The target is a bacterial BON domain-containing protein, or possibly one domain of it: MDQKENQTDLKITQQIRQSVMADGSLSFTAKNVKIITAGGKVTLRGPVKTDAERSAIEAAARKVAGVSQVDNQIEVKK

The starting binder is an antibody Fv with heavy and light variable domains: VH: EVQLVESGGGLVQPGGSLRLSCAASGFTIYNYDMHWVRQAPGKGLEWVASIIVRDGATSYADSVKGRFTISADTSKNTAYLQMNSLRAEDTAVYYCARLTVDIWNDLYETYWGQGTLVTVSS VL: DIQMTQSPSSLSASVGDRVTITCRASQSILDDLAWYQQKPGKAPKLLIYSADKLQSGVPSRFSGSRSGTDFTLTISSLQPEDFATYYCQQQLYLPFTFGQGTKVEIK

Folding the sequences together gives this model.
């Protein structure tokens, strides 16, 4: 599933990405997580190293204005 | 066959600018993260910048932050390094690289270009 | 930033020798450590990824290991084509940092 070109959804994805990239506690693997927004629903996919990383990315997504739902499909894989 | 070909290196005076290109073939850069790594003559390797191409997220080494900009043009399958305010200590061979880690499938592939020399001298 | 302390800086060895090179990370990097070989005028070549996994096409005389934050590259029986400079790189956190390199020379 790829990010669609809706301007509001793209802005939400960009804001989440900016927050994730700014977090120095996240591994490069976690920063490379796929973020897709459709109609205010954010889908998160990909591997991370720890449960803490998975939770941090979800929290970053939920803080962005316009997010109505987060579908966290991130998996922890060492 | 995956290939990365750098170009745009040369001789430039301190304070000048250069734009390096990294033309990719054998894969679509949109799906990958691209990196620049440099090596000063007779010295070790130093990571310079990275871009997650699909969403444009970038990161820079402190030594180049504010002076260098990494970018990508997916229509040309090419990554770029814009280098401004160049200093003598930026003199190096610049490599582009695809450092792919797919831990789901235990696939680790690293591809480097041949490098392009940047010389910053009065 | 994570410092990668590589030792020795250089060594001299004969064909057939067992060679050991070490890297120590300044903090945990899990298994996210790569080893590269670089010959003069060439780009680095990946030998080992994820600390101990041999890249396809790399001879089995190369191996890697990890103990905590200490990582080791071993060449079990040095060959003429192995005279080169070797680098470790941590790949867990940006900035991706390299060891300073180990030059392996003919004795």
């Amino acid at each position: 599933m790829d990010q669609k070109e809706n301007q509001t959804d793209l802005k939400i994805t960009q804001q989440i990405r900016q927050s994730v990239m700014a977090d120095g506690s996240l591994s490069f693997t976690a920063k490379n997580v796929k973020i897709i927004t459709a109609g205010g629903k954010v889908t998160l996919r990909g591997p991370v190293k720890t449960d803490a990383e998975r939770s941090a990315i979800e929290a970053a997504a939920r803080k962005v204005a316009g997010v109505s739902q987060v579908d966290n499909q991130i998996e922890v894989k060492k | 066959e995956v290939q990365l070909v750098e170009s745009g290196g040369g001789l430039v005076q301190p304070g000048g600018s250069l734009r390096l290109s990294c033309a990719a073939s054998g894969f679509t850069i949109y799906n990958y993260d691209m990196h620049w790594v440099r090596q000063a003559p007779g010295k070790g390797l130093e990571w310079v910048a990275s871009i997650i191409v699909r969403d444009g997220a970038t990161s820079y080494a402190d030594s180049v932050k504010g002076r260098f900009t990494i970018s990508a043009d997916t229509s040309k399958n090419t990554a770029y390094l814009q280098m401004n305010s160049l200093r003598a200590e930026d003199t190096a061979v610049y490599y582009c690289a695809r450092l792919t880690v797919d831990i789901w499938n235990d696939l680790y592939e690293t591809y480097w270009g041949q490098g392009t020399l940047v010389t910053v001298s009065s | 930033d994570i410092q990668m302390t590589q030792s020795p800086s250089s060594l001299s060895a004969s064909v057939g020798d067992r060679v050991t090179i070490t890297c120590r990370a300044s903090q945990s990097i899990l298994d996210d450590l790569a080893w590269y070989q670089q010959k003069p005028g060439k780009a680095p070549k990946l030998l080992i990824y994820s600390a101990d996994k041999l890249q396809s096409g790399v001879p089995s005389r190369f191996s890697g290991s990890r103990s905590g934050t200490d990582f080791t590259l071993t060449i079990s029986s040095l060959q003429p084509e192995d005279f080169a400079t070797y680098y470790c790189q941590q790949q867990l956190y940006l900035p991706f940092t390299f060891g300073q390199g180990t030059k392996v020379e003919i004795k």

Numbering runs sequentially along each chain, with no antibody scheme applied. The site spans the target's helical residues Arg17, Met21, Phe28 and Asn32 and nearby loops carrying Ser27, Pro47 and Lys49. At the start, heavy Asp33 and Ile52 and light Leu94 and Phe96 gather around target Phe28, while light Leu92 hydrogen-bonds to it, backbone to backbone. Heavy Asp55 forms a salt bridge with target Arg17, and light Asp32 another with target Lys49. All structures here are computed, so every effect on binding is a prediction rather than a measurement.

Heavy p.Asp33Ile + p.Ile52Gln probably leaves the binder holding the target less tightly. Asp33, in CDR-H1, rests against target Phe28, and Ile52, in CDR-H2, against Met21, Phe28 and Asn32. After the replacements, the complex can't be modelled reliably. Polar glutamine may suit that largely greasy patch poorly, or branched isoleucine may crowd position 33, but the effects can't be separated. Neither is kept.

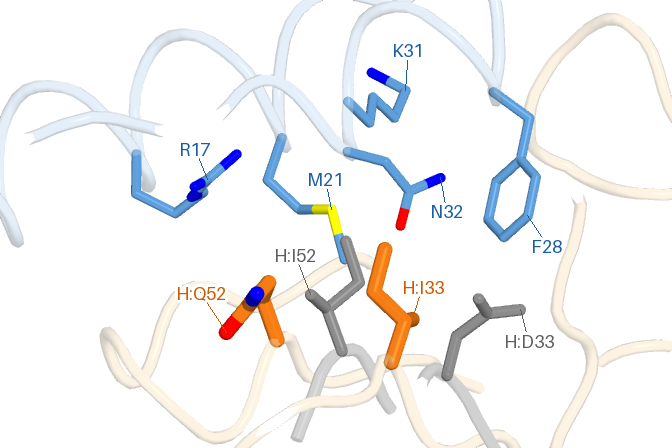
Heavy p.Asp33Ile + p.Ile52Gln near target Met21, Phe28 and Asn32, with old side chains in gray, new ones in orange and target residues in blue. Dashes in these pictures mark polar contacts in a single prediction; the text counts only contacts that most of the models share.

For heavy p.Asp33Ser, predicted affinity improves on the starting design. Serine still touches target Phe28, though heavy Arg54 loses a hydrogen bond to target Asn32. Burying a carboxylate against an aromatic ring is costly, so a small, neutral side chain plausibly keeps the contact at a lower price. This becomes the best design so far.

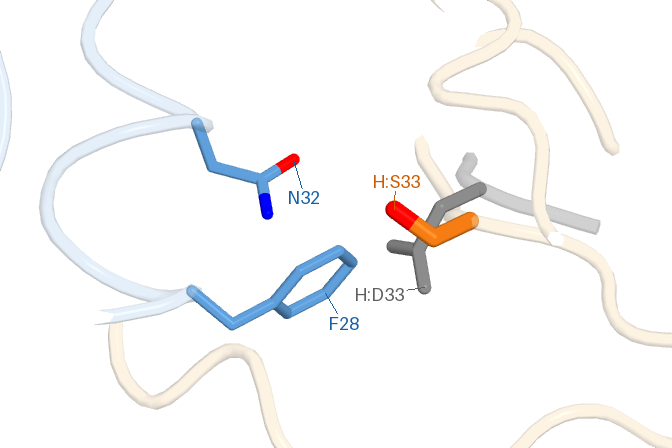
Heavy p.Asp33Ser beside target Phe28 and Asn32.

The next variant is heavy p.Ile103Asp + light p.Tyr93Lys, and its modelled binding is stronger than that of the best design so far. In CDR-H3, Ile103 lies against target Pro47, whereas aspartate only grazes Arg45. In CDR-L3, Tyr93 leans on target Leu26 and Ser27, whereas lysine hydrogen-bonds to the backbone of Gly24. Loops often leave backbone carbonyls free for such a donor, and aspartate may suit this basic surface, but neither replacement can take the credit alone. Both carry forward.

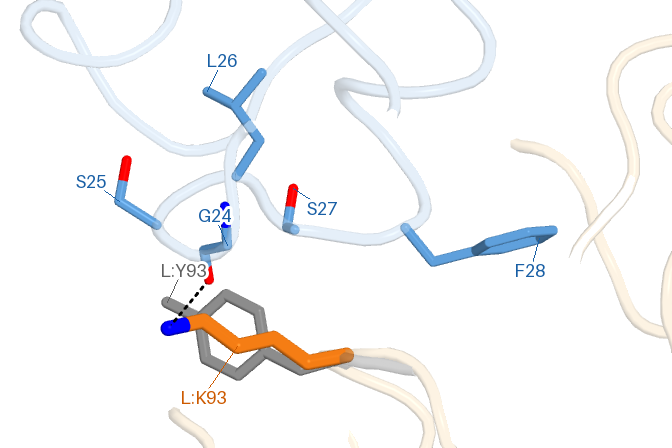
Light p.Tyr93Lys beside the target stretch from Gly24 to Phe28.

With heavy p.Ala57Gly + p.Asp102Glu in place, the binder is predicted to outperform the best design so far by a wide margin. Both positions actually lose contact. Ala57, in CDR-H2, sits against target Arg17 and Met21, which glycine merely brushes. Asp102, in CDR-H3, touches target Pro47, while glutamate finds no lasting partner.

Elsewhere, heavy Ile52 gains contact with target Arg17 and Phe28, and heavy Asp55 with target Thr13. Removing a methyl group may let CDR-H2 settle closer to the helix, although the glutamate could matter too. The pair joins the best design so far.

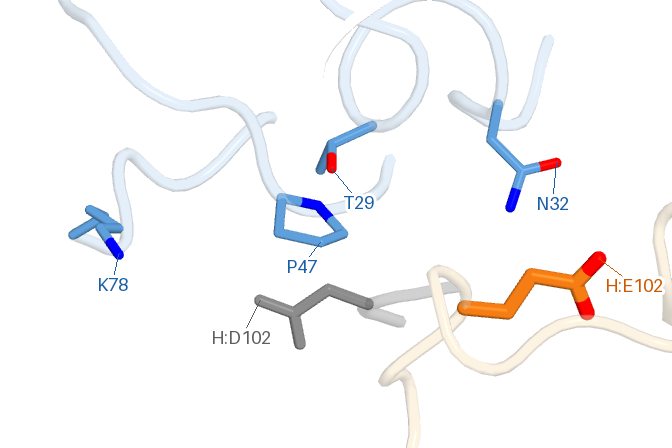
Heavy p.Asp102Glu with target Thr29, Asn32, Pro47 and Lys78.

Heavy p.Tyr30Arg + p.Asn105Asp probably leaves binding about as tight as in the best design so far. Neither Tyr30 in CDR-H1 nor Asn105 in CDR-H3 holds a steady contact. Arginine just reaches target Asp2, and aspartate stays unengaged. Heavy Leu99, Val101 and Tyr108 pick up contacts while heavy Ile52 loses target Phe28, apparently to no net effect. The pair is set aside.

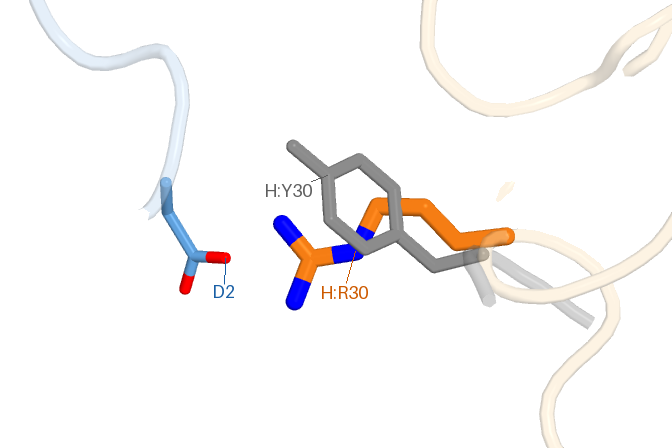
Heavy p.Tyr30Arg near target Asp2.

For heavy p.Asn105Asp alone, computed affinity shows no real departure from the best design so far. Neither side chain engages the target, so the added charge has no evident partner. Heavy Thr100 takes over from Val101 against target Phe28, and Asn105 stays.

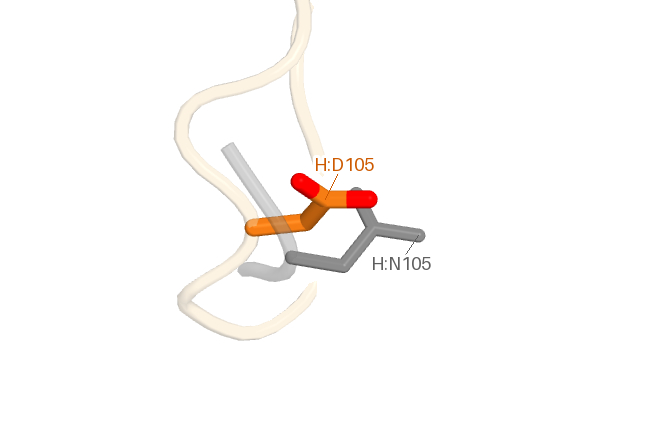
Heavy p.Asn105Asp, with no target residue close enough to draw.

Next comes light p.Leu92Tyr, whose predicted binding is on par with the best design so far. Like leucine, tyrosine lies against target Ser27 and Lys49 and keeps the backbone hydrogen bond to Phe28. That bond needs no particular side chain, which may explain the tolerance. New contacts from heavy Tyr108 to target Thr29 and light Lys93 to target Leu26 bring no clear benefit, and leucine remains.

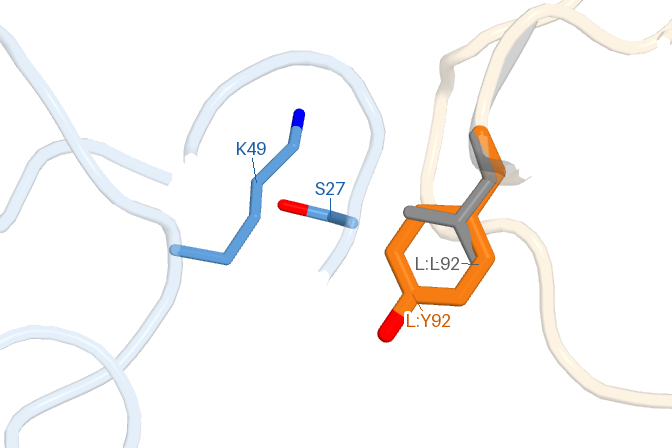
Light p.Leu92Tyr beside target Ser27 and Lys49.

With light p.Leu94Lys in place, the binder is expected to fall far short of the best design so far. Leu94, in CDR-L3, presses against target Phe28, and with lysine no dependable bound arrangement emerges. The likely problem is a charge where the ring needs a hydrophobic neighbor, perhaps worsened by target Lys31 nearby. The replacement is dropped.

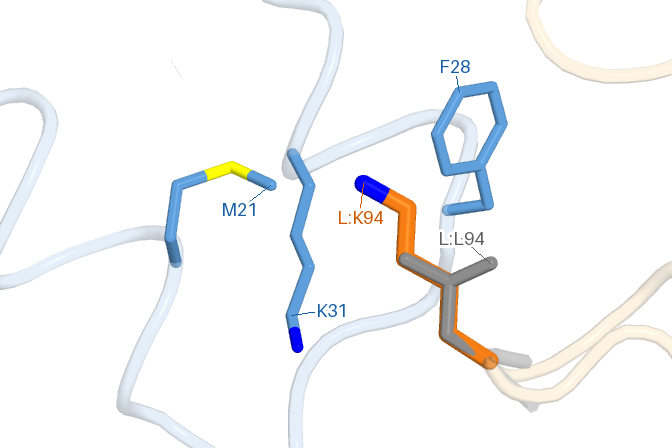
Light p.Leu94Lys laid onto the earlier design's pose, with target Met21, Phe28 and Lys31.

Light p.Gln55Ala probably leaves the binder gripping just as tightly as the best design so far. This CDR-L2 position makes no consistent target contact with either residue, so trimming it plausibly costs little. Heavy Glu102 gains a hydrogen bond to target Asn32, and heavy Thr100 again displaces Val101 at target Phe28. Glutamine is retained.

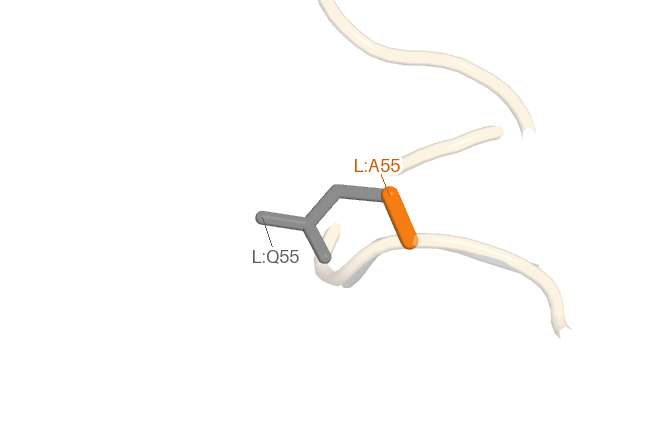
Light p.Gln55Ala, with no target residue within drawing range.

For light p.Leu30Asp, predicted affinity is level with the best design so far. Leu30, in CDR-L1, lies along target Lys49 and Lys78. Aspartate might seem a natural partner for lysines, yet it makes no lasting contact. Light Asp31 and Asp32 already pair with them in the best design so far, so another acid may have little to add. Leucine stays.

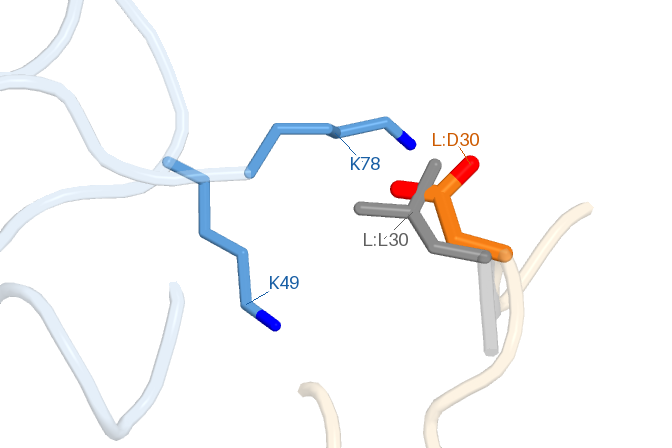
Light p.Leu30Asp near target Lys49 and Lys78.

Heavy p.Tyr30Arg is then assessed by itself, and its modelled binding is comparable to that of the best design so far. Where tyrosine has no regular partner, arginine now forms a salt bridge with target Asp2. An ion pair so near a chain end is probably exposed and mobile, and therefore worth little. It isn't adopted.

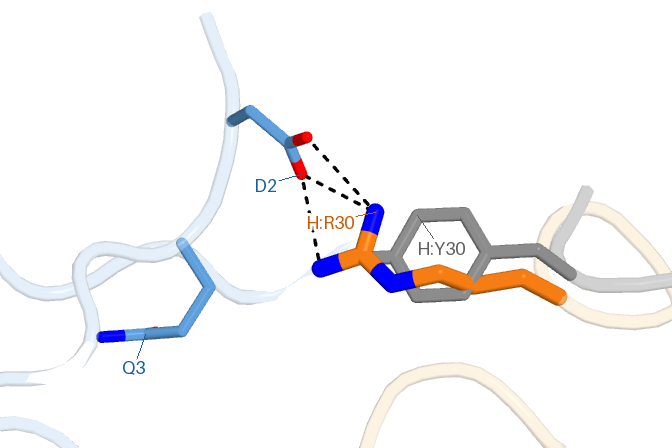
Heavy p.Tyr30Arg with target Asp2 and Gln3.

With heavy p.Trp104Gln in place, the binder is predicted to match the best design so far. This CDR-H3 tryptophan now rests on target Lys34, whereas glutamine only skims Pro47, Glu75 and Lys77. Heavy Val101 also loses target Phe28. Those losses don't explain the even result, but they suggest the large ring is no anchor. Tryptophan remains.

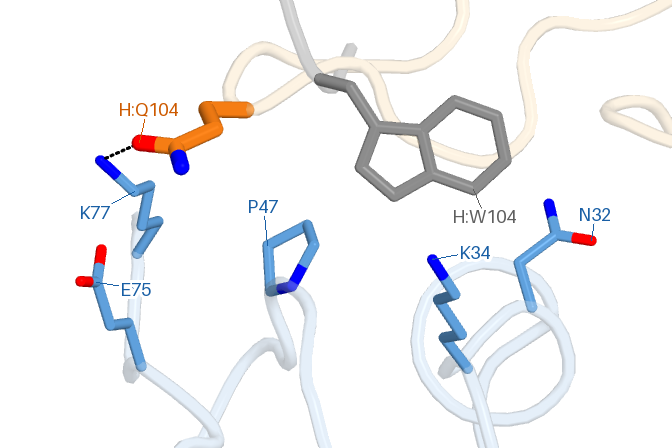
Heavy p.Trp104Gln among target Lys34, Pro47, Glu75 and Lys77.

Heavy p.Asp103Gly + light p.Leu92Tyr probably leaves binding as tight as in the best design so far. Heavy Asp103 hardly reaches target Pro47, and glycine is similarly faint against Gly46 and Pro47. Light Tyr92 again preserves leucine's contacts. Since that replacement is also neutral alone, the acid at heavy 103 seems dispensable here. Neither replacement is taken up.

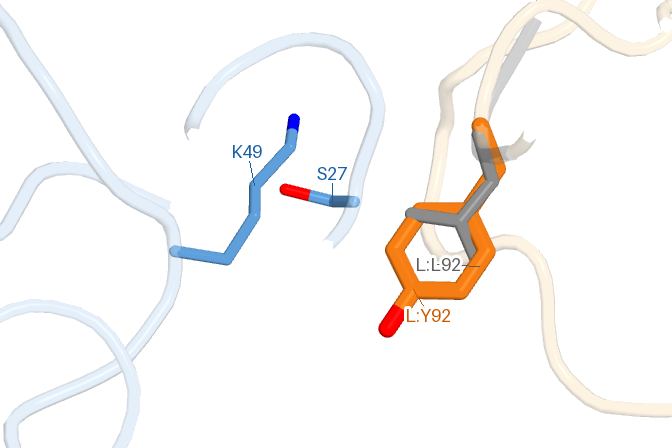
Light p.Leu92Tyr alongside target Ser27 and Lys49.

For heavy p.His35Tyr + light p.Asp31Asn, predicted affinity declines from the best design so far. Heavy His35, in CDR-H1, touches target Phe28, but tyrosine doesn't hold that contact, and heavy Ile52 loses the ring too. In CDR-L1, neutral asparagine gives up Asp31's salt bridge to target Lys78. Either loss could be responsible, and new contacts from heavy Ser33, Leu99 and Val101 apparently don't compensate. Both replacements are discarded.

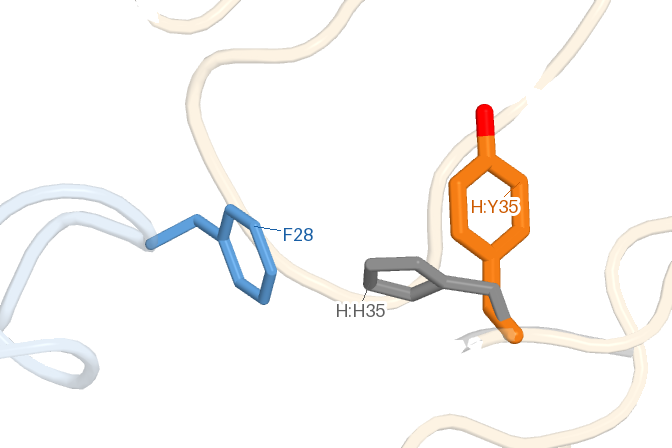
Heavy p.His35Tyr near target Phe28.

The heavy p.His35Tyr + light p.Phe96Leu variant is modelled as binding more weakly than the best design so far. Both positions, the latter in CDR-L3, touch target Phe28 before and after. However, heavy Ile52 loses target Phe28 and Asn32, while heavy Ser33 gains a hydrogen bond to Asn32. Ile52 slips off the ring in both Tyr35 variants, hinting that the larger residue distorts the pocket. Tyr35 is never tested alone, though, and leucine's smaller surface may also cost something. The pair isn't kept.

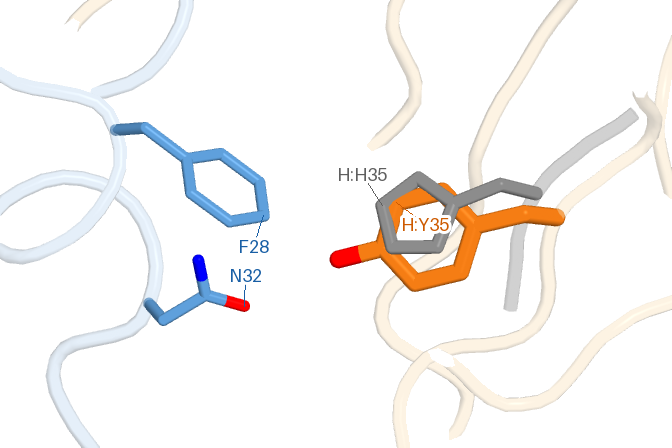
Heavy p.His35Tyr with target Phe28 and Asn32.

The best design overall carries heavy p.Asp33Ser + p.Ala57Gly + p.Asp102Glu + p.Ile103Asp and light p.Tyr93Lys. It is predicted to bind far better than the start, with a confidently modelled interface: VH: EVQLVESGGGLVQPGGSLRLSCAASGFTIYNYSMHWVRQAPGKGLEWVASIIVRDGGTSYADSVKGRFTISADTSKNTAYLQMNSLRAEDTAVYYCARLTVEDWNDLYETYWGQGTLVTVSS VL: DIQMTQSPSSLSASVGDRVTITCRASQSILDDLAWYQQKPGKAPKLLIYSADKLQSGVPSRFSGSRSGTDFTLTISSLQPEDFATYYCQQQLKLPFTFGQGTKVEIK

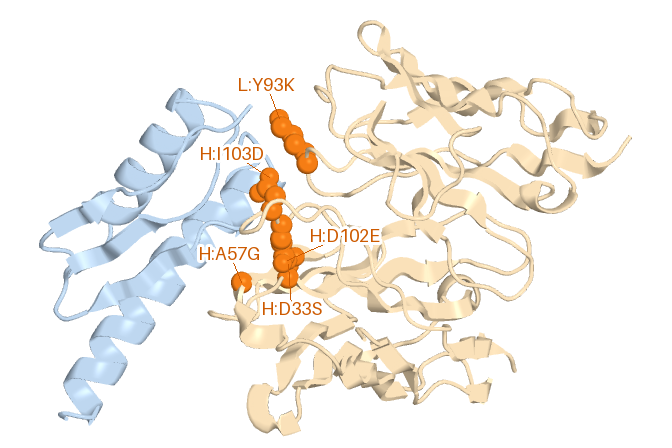
The whole final complex, with the target in pale blue, the binder in pale orange and side chains that differ from the start as orange spheres.

Above all, the predictions favor a snug, uncharged pocket for target Phe28. That means small serine at heavy 33, histidine at heavy 35, and hydrophobic side chains at heavy 52 and light 94 and 96. Light 92 supplies a backbone hydrogen bond with either leucine or tyrosine. Around the pocket, the favored design sets acids against the target's basic residues: heavy Asp55 with Arg17, light Asp32 with Lys49 and light Asp31 with Lys78. It also has heavy Gly57 with Glu102, and heavy Asp103 with light Lys93, whose predicted benefits are seen only as pairs.

The models argue against charge beside target Phe28, especially lysine at light 94, and more tentatively against extra bulk at heavy 35 or polarity at heavy 52. Adding charges at the margins, at heavy 30, heavy 105 or light 30, brings no predicted gain.